Side-chain substitutions in a minibinder against NADH-quinone oxidoreductase subunit E

A loop cysteine, flanked by a tyrosine and a leucine, marked the site on NADH-quinone oxidoreductase subunit E from Actinomycetota. A 64-residue minibinder laid two helices across this loop and the neighboring target helices. All structures and binding outcomes were computed, and none was measured experimentally.

Target sequence: MTRQAPGTRAPADVLAAVPVEERLILPCLQRIQNSFGYVTDDSVDAVAGFLNVSRAEVIGVLTYYHDLRRTPPPAVAVAVCVAEACQAQGSRSLIHDIEVDFRIAVGEQSASAPIEFAKTYCLGNCALGPAVMVNGRLVGRCDIGRVRAAVAAAQEGIR

Starting binder sequence: SAVEALKRHIVEDFKYYRRRYRRYRREGGSLEERFELANLRHKLRDAARAFGLYREYRREVLGQ

Structure prediction before any mutation:
């Protein structure tokens, strides 16, 4: 009954804070995920009740947008930009180096892996290419050394 | 139908993107927010392709 007291909120509390103009399935699910790390079945029910839509409608949106998680996120999530500007600055070579050094394919999310490498996009006019995000923090002008350092820092901060 | 309901929600997501992008352009934001908007736009274009919603996408996301 008191699980939400020490620094966490119930799904209903998160949803009550959503501005009226953002009370749509996708924005509500994004706020849920930002608060809890992923979208539980209880959260699906809360969103459906809050927006007066069916559970099936919520599930449809949830499963279509693959960056919405239905299971806990990995301890370290790395997203490598593959937009054209970043490819021109070597993101494909960086992806190769990552796959060699970490022995992890850069691709879709894996719920069970401690480190996840995924692809992402930018607007293509960023001076920071090739760009990488580690647990939501941007690291620009990346090479394999910067990726390894950022991953190590994220692992140390997990305590 | 379930497909028709999903299409309606995708079109609402187009409008949500437009509101976020207009706010970002007017007020600025972090580089992380810029990446989030770019990623969202990419996903919405894929949805428009998958569900035949390019007219709605051009209107709402591209402002055409």
């Amino acid at each position: 009954m008191t699980r939400q007291a020490p620094g966490t909120r119930a799904p209903a509390d998160v949803l009550a804070a959503v501005p009226v103009e953002e009370r749509l399935i996708l924005p509500c699910l994004q706020r849920i995920q930002n608060s809890f790390g992923y979208v539980t079945d209880d959260s699906v029910d809360a969103v459906a009740g809050f927006l007066n839509v069916s559970r099936a409608e919520v599930i449809g949106v949830l499963t279509y947008y693959h960056d919405l998680r239905r299971t806990p996120p990995p301890a370290v999530a790395v997203a490598v930009c593959v937009a054209e500007a970043c490819q021109a600055q070597g993101s494909r070579s960086l992806i190769h180096d990552i796959e060699v050094d970490f022995r992890i394919a850069v691709g879709e999310q894996s719920a069970s892996a401690p480190i996840e490498f995924a692809k992402t996009y930018c607007l293509g006019n960023c001076a920071l290419g090739p760009a990488v995000m580690v647990n939501g923090r941007l690291v620009g002008r990346c090479d394999i050394g910067r990726v390894r350092a950022a991953v190590a820092a994220a692992q140390e901060g997990i305590r | 139908s379930a497909v028709e309901a999903l299409k309606r929600h995708i079109v609402e997501d187009f409008k949500y993107y437009r509101r976020r992008y207009r706010r970002y352009r007017r007020e600025g934001g972090s580089l992380e927010e810029r990446f989030e908007l770019a990623n969202l736009r990419h996903k919405l274009r894929d949805a428009a392709r998958a569900f035949g919603l390019y007219r709605e996408y051009r209107r709402e996301v591209l402002g055409q």

Substitutions always refer to the binder, and each variant was made from and compared with the running best.

1. For E12M+K43R, the predicted binding verdict was favorable. In helix 1, M12 replaced a carboxylate beside target L24, plausibly a better match for leucine. In helix 2, R43 preserved the lysine's contact with target Y65 and salt bridge to D67. Binder N39 gained a hydrogen bond to target D67, while binder R23 lost its salt bridge to target E22. Both substitutions were carried forward.

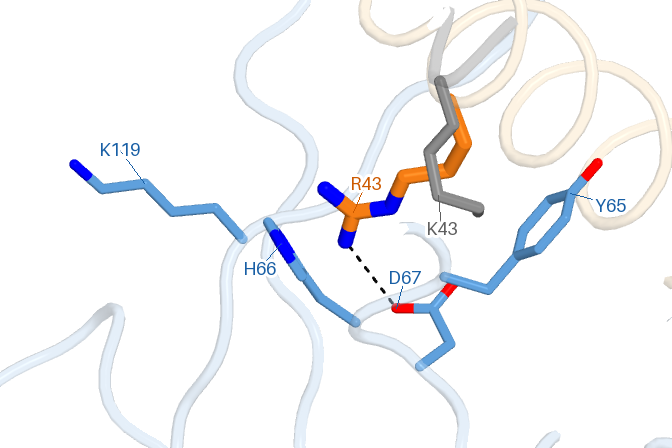
K43R near target Y65, H66, D67 and K119, with the old side chain gray, the new one orange and target residues blue. These views use one predicted model apiece and draw its polar contacts as dashes; the text goes by what most predictions agree on, which may be fewer bonds.

2. The L31M+R34Q variant's predicted engagement with the target intensified. These positions, early in helix 2, kept their respective partners, target L138 and L123. Flexible methionine and uncharged glutamine may have suited the leucines better, although the contacts did not explain the gain. Both were retained.

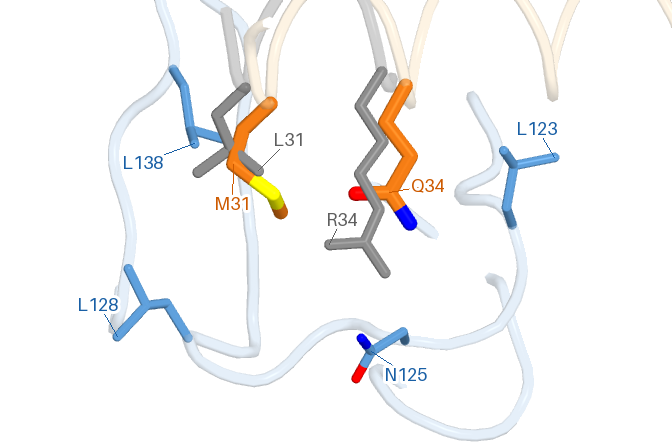
L31M+R34Q with target L123, N125, L128 and L138.

3. With Y21L+R43L+A50Q, the binder was predicted to bind about as tightly. L43 still touched target Y65 but gave up the salt bridge to D67, while L21 and Q50 only grazed target L123 and Y64, respectively. A new hydrogen bond from binder Y16 to target Q30 may have offset these losses. The running best was unchanged.

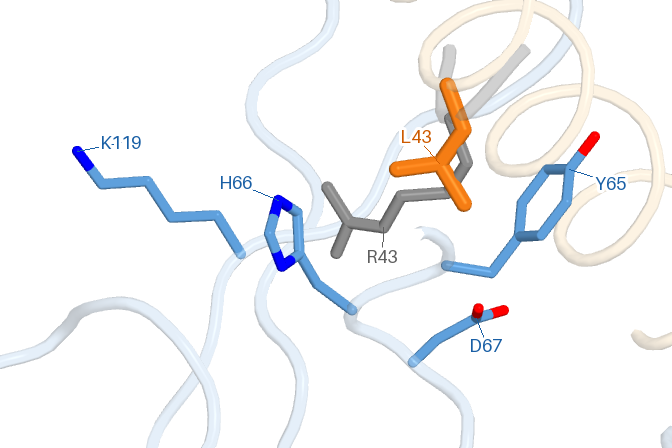
R43L with target Y65, H66, D67 and K119.

4. For L6F+E36R, the predicted verdict was strongly unfavorable. F6, in helix 1, met the same target residues as leucine had (G60, V61 and Y64), and position 36 had no lasting contact with either charge. Binder N39 lost its hydrogen bond to target D67, which hardly explained so large a decline. The pair was set aside.

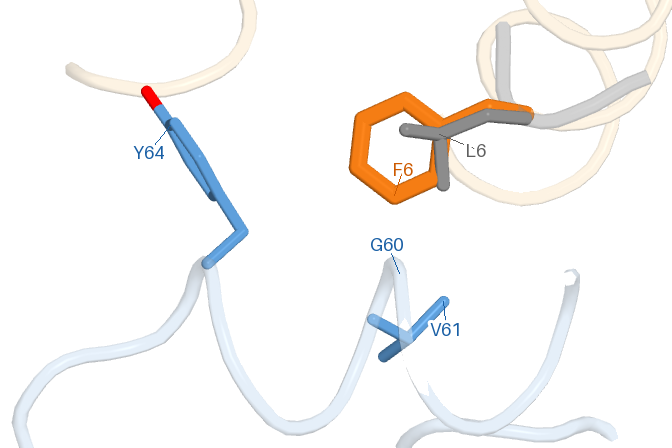
L6F with target G60, V61 and Y64.

5. The Y16L+F35H+R41Y variant's modelled engagement faded. Binder F35 had lain against target C81, T120, Y121, C122, C126, A131 and L138. Histidine formed hydrogen bonds to target T120 and the Y121 backbone but covered less of this largely nonpolar pocket, probably a poor exchange. L16 kept target P27 but lost E22 and L24, and Y41 made no persistent contact. None was kept.

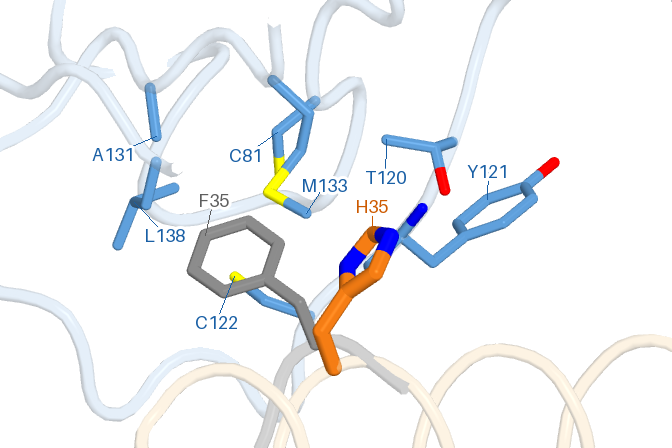
F35H with target C81, T120, Y121, C122, A131, M133 and L138.

6. With L6F+E36R+D46P, the binder was predicted to bind more tightly. F6 rested against target G60 and Y64, R36 remained unengaged, and P46 only brushed target Y64. Binder Y16 gained contact with target L26 and a hydrogen bond to Q30, while binder N39 and R43 lost their bonds to target D67. Only D46P separated this variant from variant 4, so proline accounted for the reversal, perhaps by bending helix 2 and reseating its neighbors. All three were carried forward.

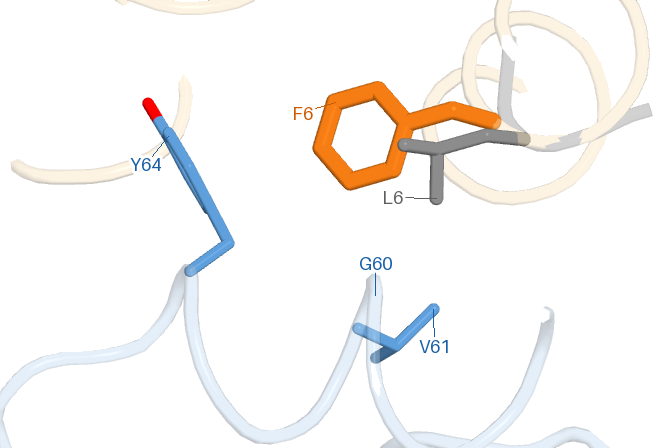
L6F with target G60, V61 and Y64.

7. For H9L+L40W, the predicted verdict was strongly unfavorable, and no reliable binding arrangement emerged. Binder H9, in helix 1, had nestled among target I25, E57 and V61 and hydrogen-bonded to E57, which leucine cannot do. Tryptophan may also have crowded target Y65, the partner of binder L40. The pair was discarded.

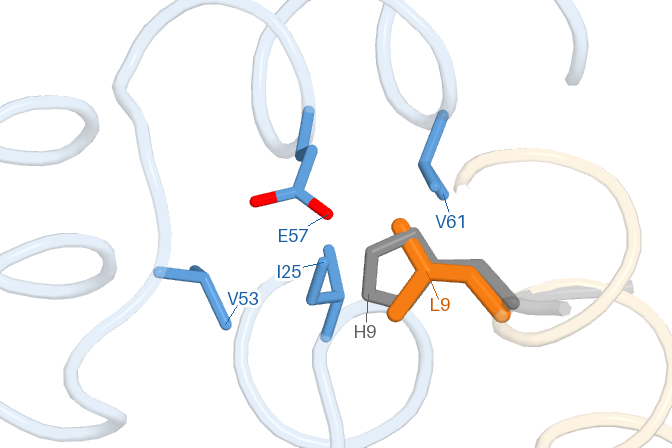
H9L with target I25, V53, E57 and V61.

8. The F14M+L40V variant's predicted engagement remained steady. Position 14 stayed clear of the target, and V40 traded target Y65 for L26, suggesting that a smaller aliphatic side chain could be accommodated. Peripheral contacts shifted in both directions, and the running best stood.

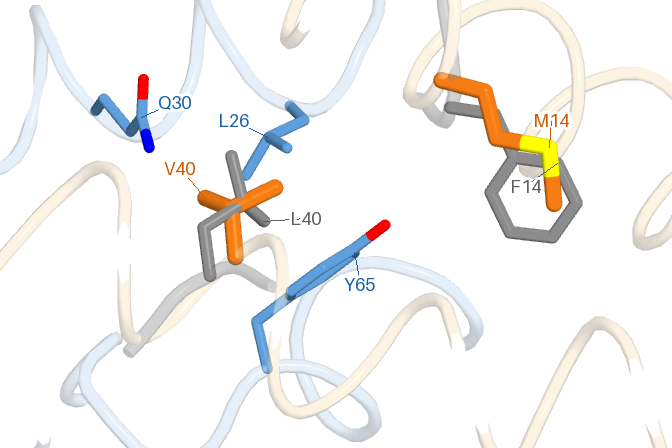
L40V+F14M with target L26, Q30 and Y65.

9. With A38M+R41L, the binder was predicted to bind far less tightly. Binder A38 had sat against the target loop of Y121, C122 and L123. Methionine lost Y121, and L41 lost the arginine's glancing contact with target L123. The longer residue at 38 may have pushed the binder outward, consistent with binder Y16 losing target L26 and Q30. Neither was kept.

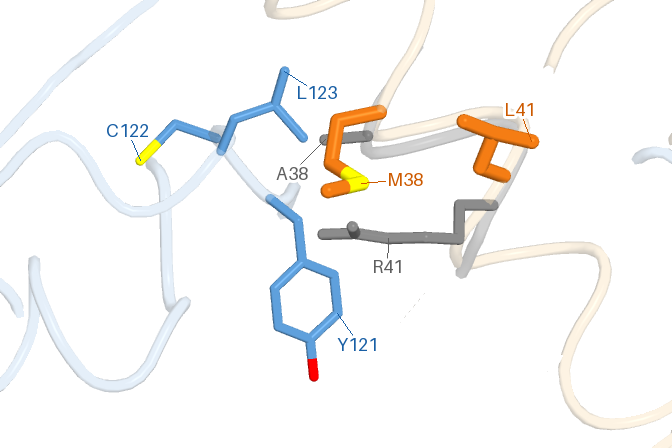
A38M+R41L with target Y121, C122 and L123.

10. For E32R+P46M+A47L, the predicted verdict was strongly unfavorable, leaving the complex poorly defined. Binder E32 had touched target M133 and hydrogen-bonded to the L138 backbone, while binder A47 had lain against target Y64, bonding to it through its own backbone. Charge reversal near target R137, removal of the proline or crowding by leucine could each have contributed. The set was dropped.

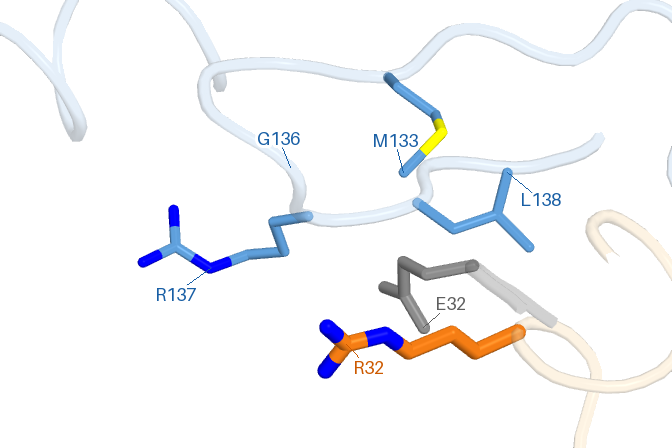
E32R with target M133, G136, R137 and L138.

11. The F35L+L40M+H42M variant's predicted engagement fell sharply, and the binder could not be placed with confidence. Leucine presumably filled the pocket around target C122 less fully than phenylalanine, and methionine could not reproduce the hydrogen bond from binder H42 to target Y121. The effect of M40, at a position facing target Y65, could not be separated. None was retained.

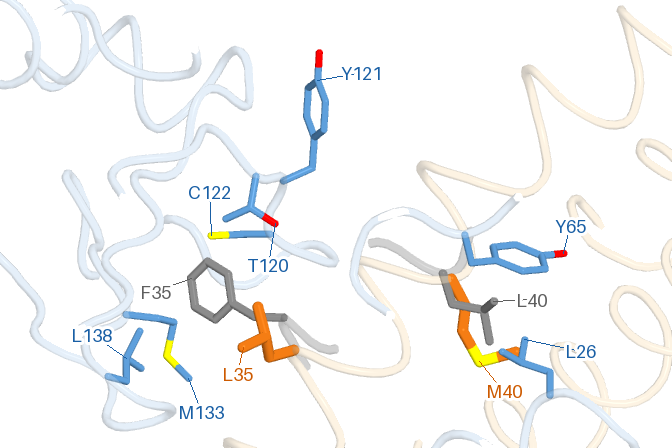
F35L+L40M with target L26, Y65, T120, Y121, C122, M133 and L138.

12. With M31F+R43Q+A47P, the binder was predicted to bind far less tightly, with no dependable placement. In the running best, R43 lay along target Y64, Y65 and H66, hydrogen-bonding to H66 and the Y64 backbone. Glutamine may have lacked that reach, a proline adjoining P46 may have distorted helix 2, and F31 added bulk where methionine had met target L138. All were discarded.

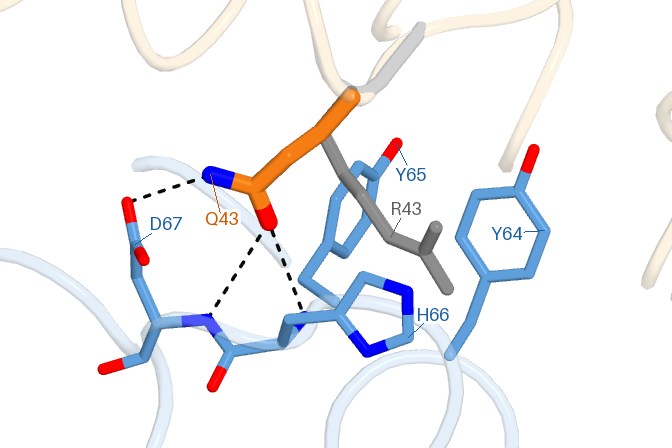
R43Q with target Y64, Y65, H66 and D67.

13. For R23L+F35Y+R43K, the predicted verdict was strongly unfavorable. Y35 kept most of the pocket but lost target A131, possibly because its hydroxyl fitted poorly. K43 touched only target Y65 and lacked arginine's hydrogen bonds, suggesting that positive charge alone could not replace them. L23 gave up a marginal contact with target E22. The running best stood.

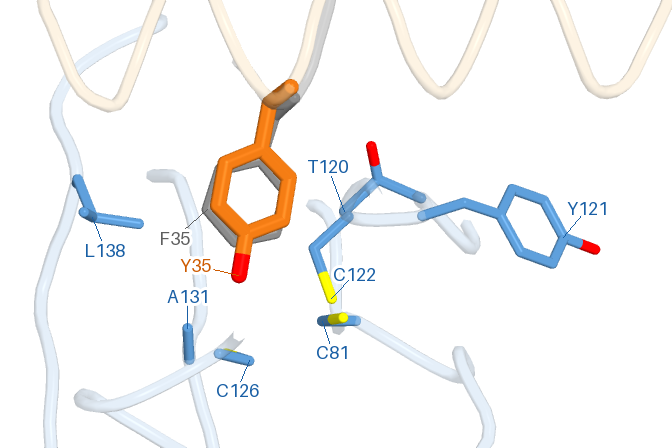
F35Y with target C81, T120, Y121, C122, C126, A131 and L138.

14. The F35E+A38E variant's predicted engagement dropped steeply, and no trustworthy complex was obtained. Both positions had pressed against target Y121 and C122, where carboxylates would probably have shed water with little compensation. Neither was kept.

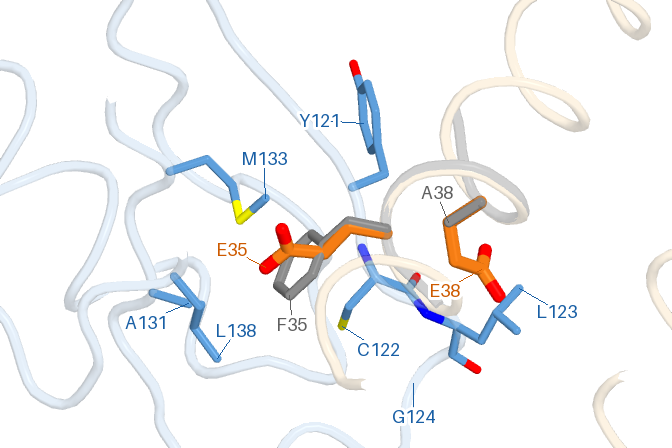
F35E+A38E, laid onto the earlier design's pose, with target Y121, C122, L123, G124, A131, M133 and L138.

15. With I10M+A38Q, the binder was predicted to bind far less tightly and found no well-defined position. Binder I10 had supported target Y64 from helix 1, and methionine may have fitted less snugly. Glutamine, like methionine and glutamate before it, was plausibly too long for position 38 against the target loop. The pair was dropped.

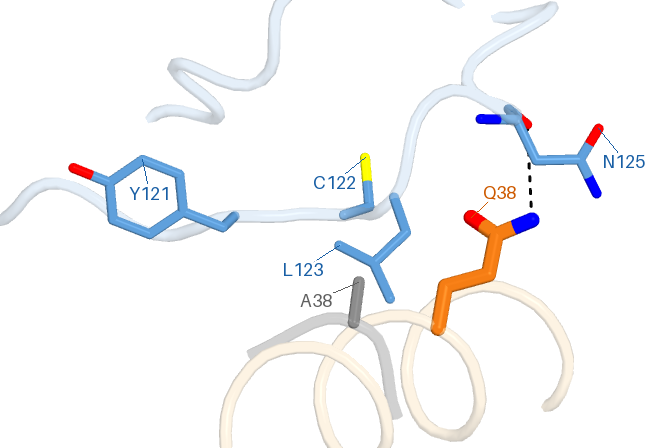
A38Q with target Y121, C122, L123 and N125.

16. For L37H+P46R, the predicted verdict was strongly unfavorable, and the binding geometry was uncertain. Binder L37 and P46 had only skimmed target L123 and Y64, respectively, so direct contacts explained little. An effect of proline on helix shape would fit variants 4, 6 and 10, though histidine may also have contributed. Neither was retained.

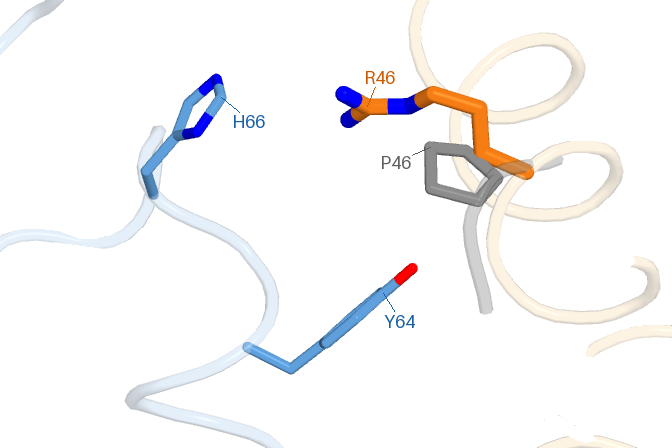
P46R with target Y64 and H66.

17. The N39M+R43V variant's predicted engagement declined greatly, without a credible docked structure. Methionine could not replace the hydrogen bond from binder N39 to target T120, and valine could not make arginine's side-chain bonds around target Y64 and H66. Leucine had been tolerated at 43 in variant 3, but before this network appeared. The pair was discarded.

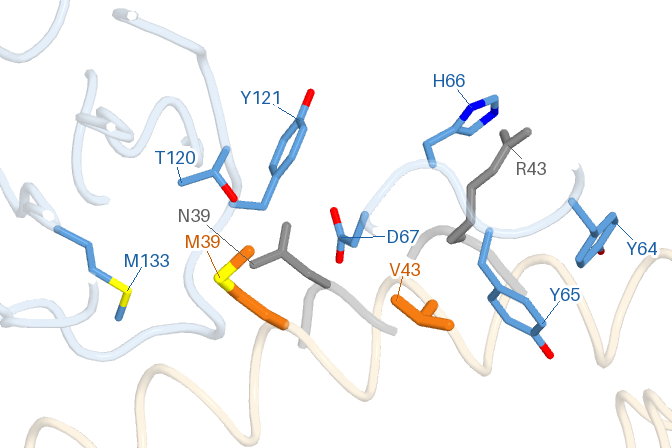
R43V+N39M with target Y64, Y65, H66, D67, T120, Y121 and M133.

Variant 6 was the overall best, carrying L6F+E12M+L31M+R34Q+E36R+K43R+D46P. It was predicted to bind far better than the starting design, with a confidently modelled interface.

Final binder sequence: SAVEAFKRHIVMDFKYYRRRYRRYRREGGSMEEQFRLANLRHRLRPAARAFGLYREYRREVLGQ

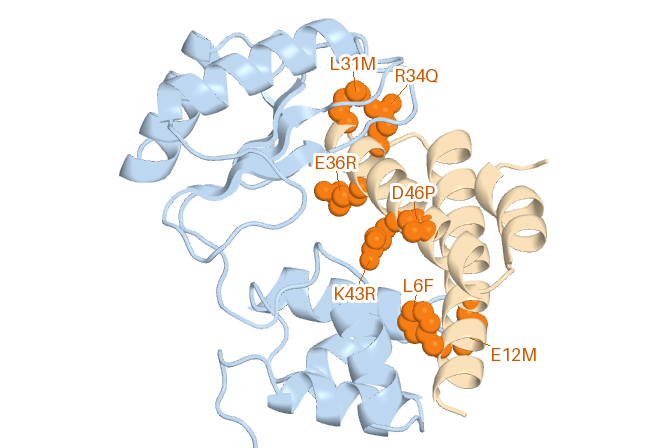
The final complex, with the target pale blue, the binder pale orange and side chains that differ from the start as orange spheres.

The predictions favored a binder that covered both the target's C122 loop and its helical surface around Y64, although grouped substitutions left most individual preferences as inferences. At the loop, they favored binder F35 in the nonpolar pocket, a small A38 against the target, and hydrogen bonds from binder E32, N39 and H42 to target L138, T120 and Y121, respectively. Around target Y64, they favored nonpolar binder residues at 6 and 10, a small A47, and the long hydrogen-bonding R43. Proline at 46 had the most direct support, in the presence of F6 and R36. Binder H9 and Y16 combined ring packing with hydrogen bonds to target E57 and Q30, while binder M12, M31 and Q34 lay against target leucines. The predictions argued against replacing F35, enlarging A38, altering A47, removing P46, or exchanging the hydrogen-bonding residues at 9, 39 and 42 for purely nonpolar ones.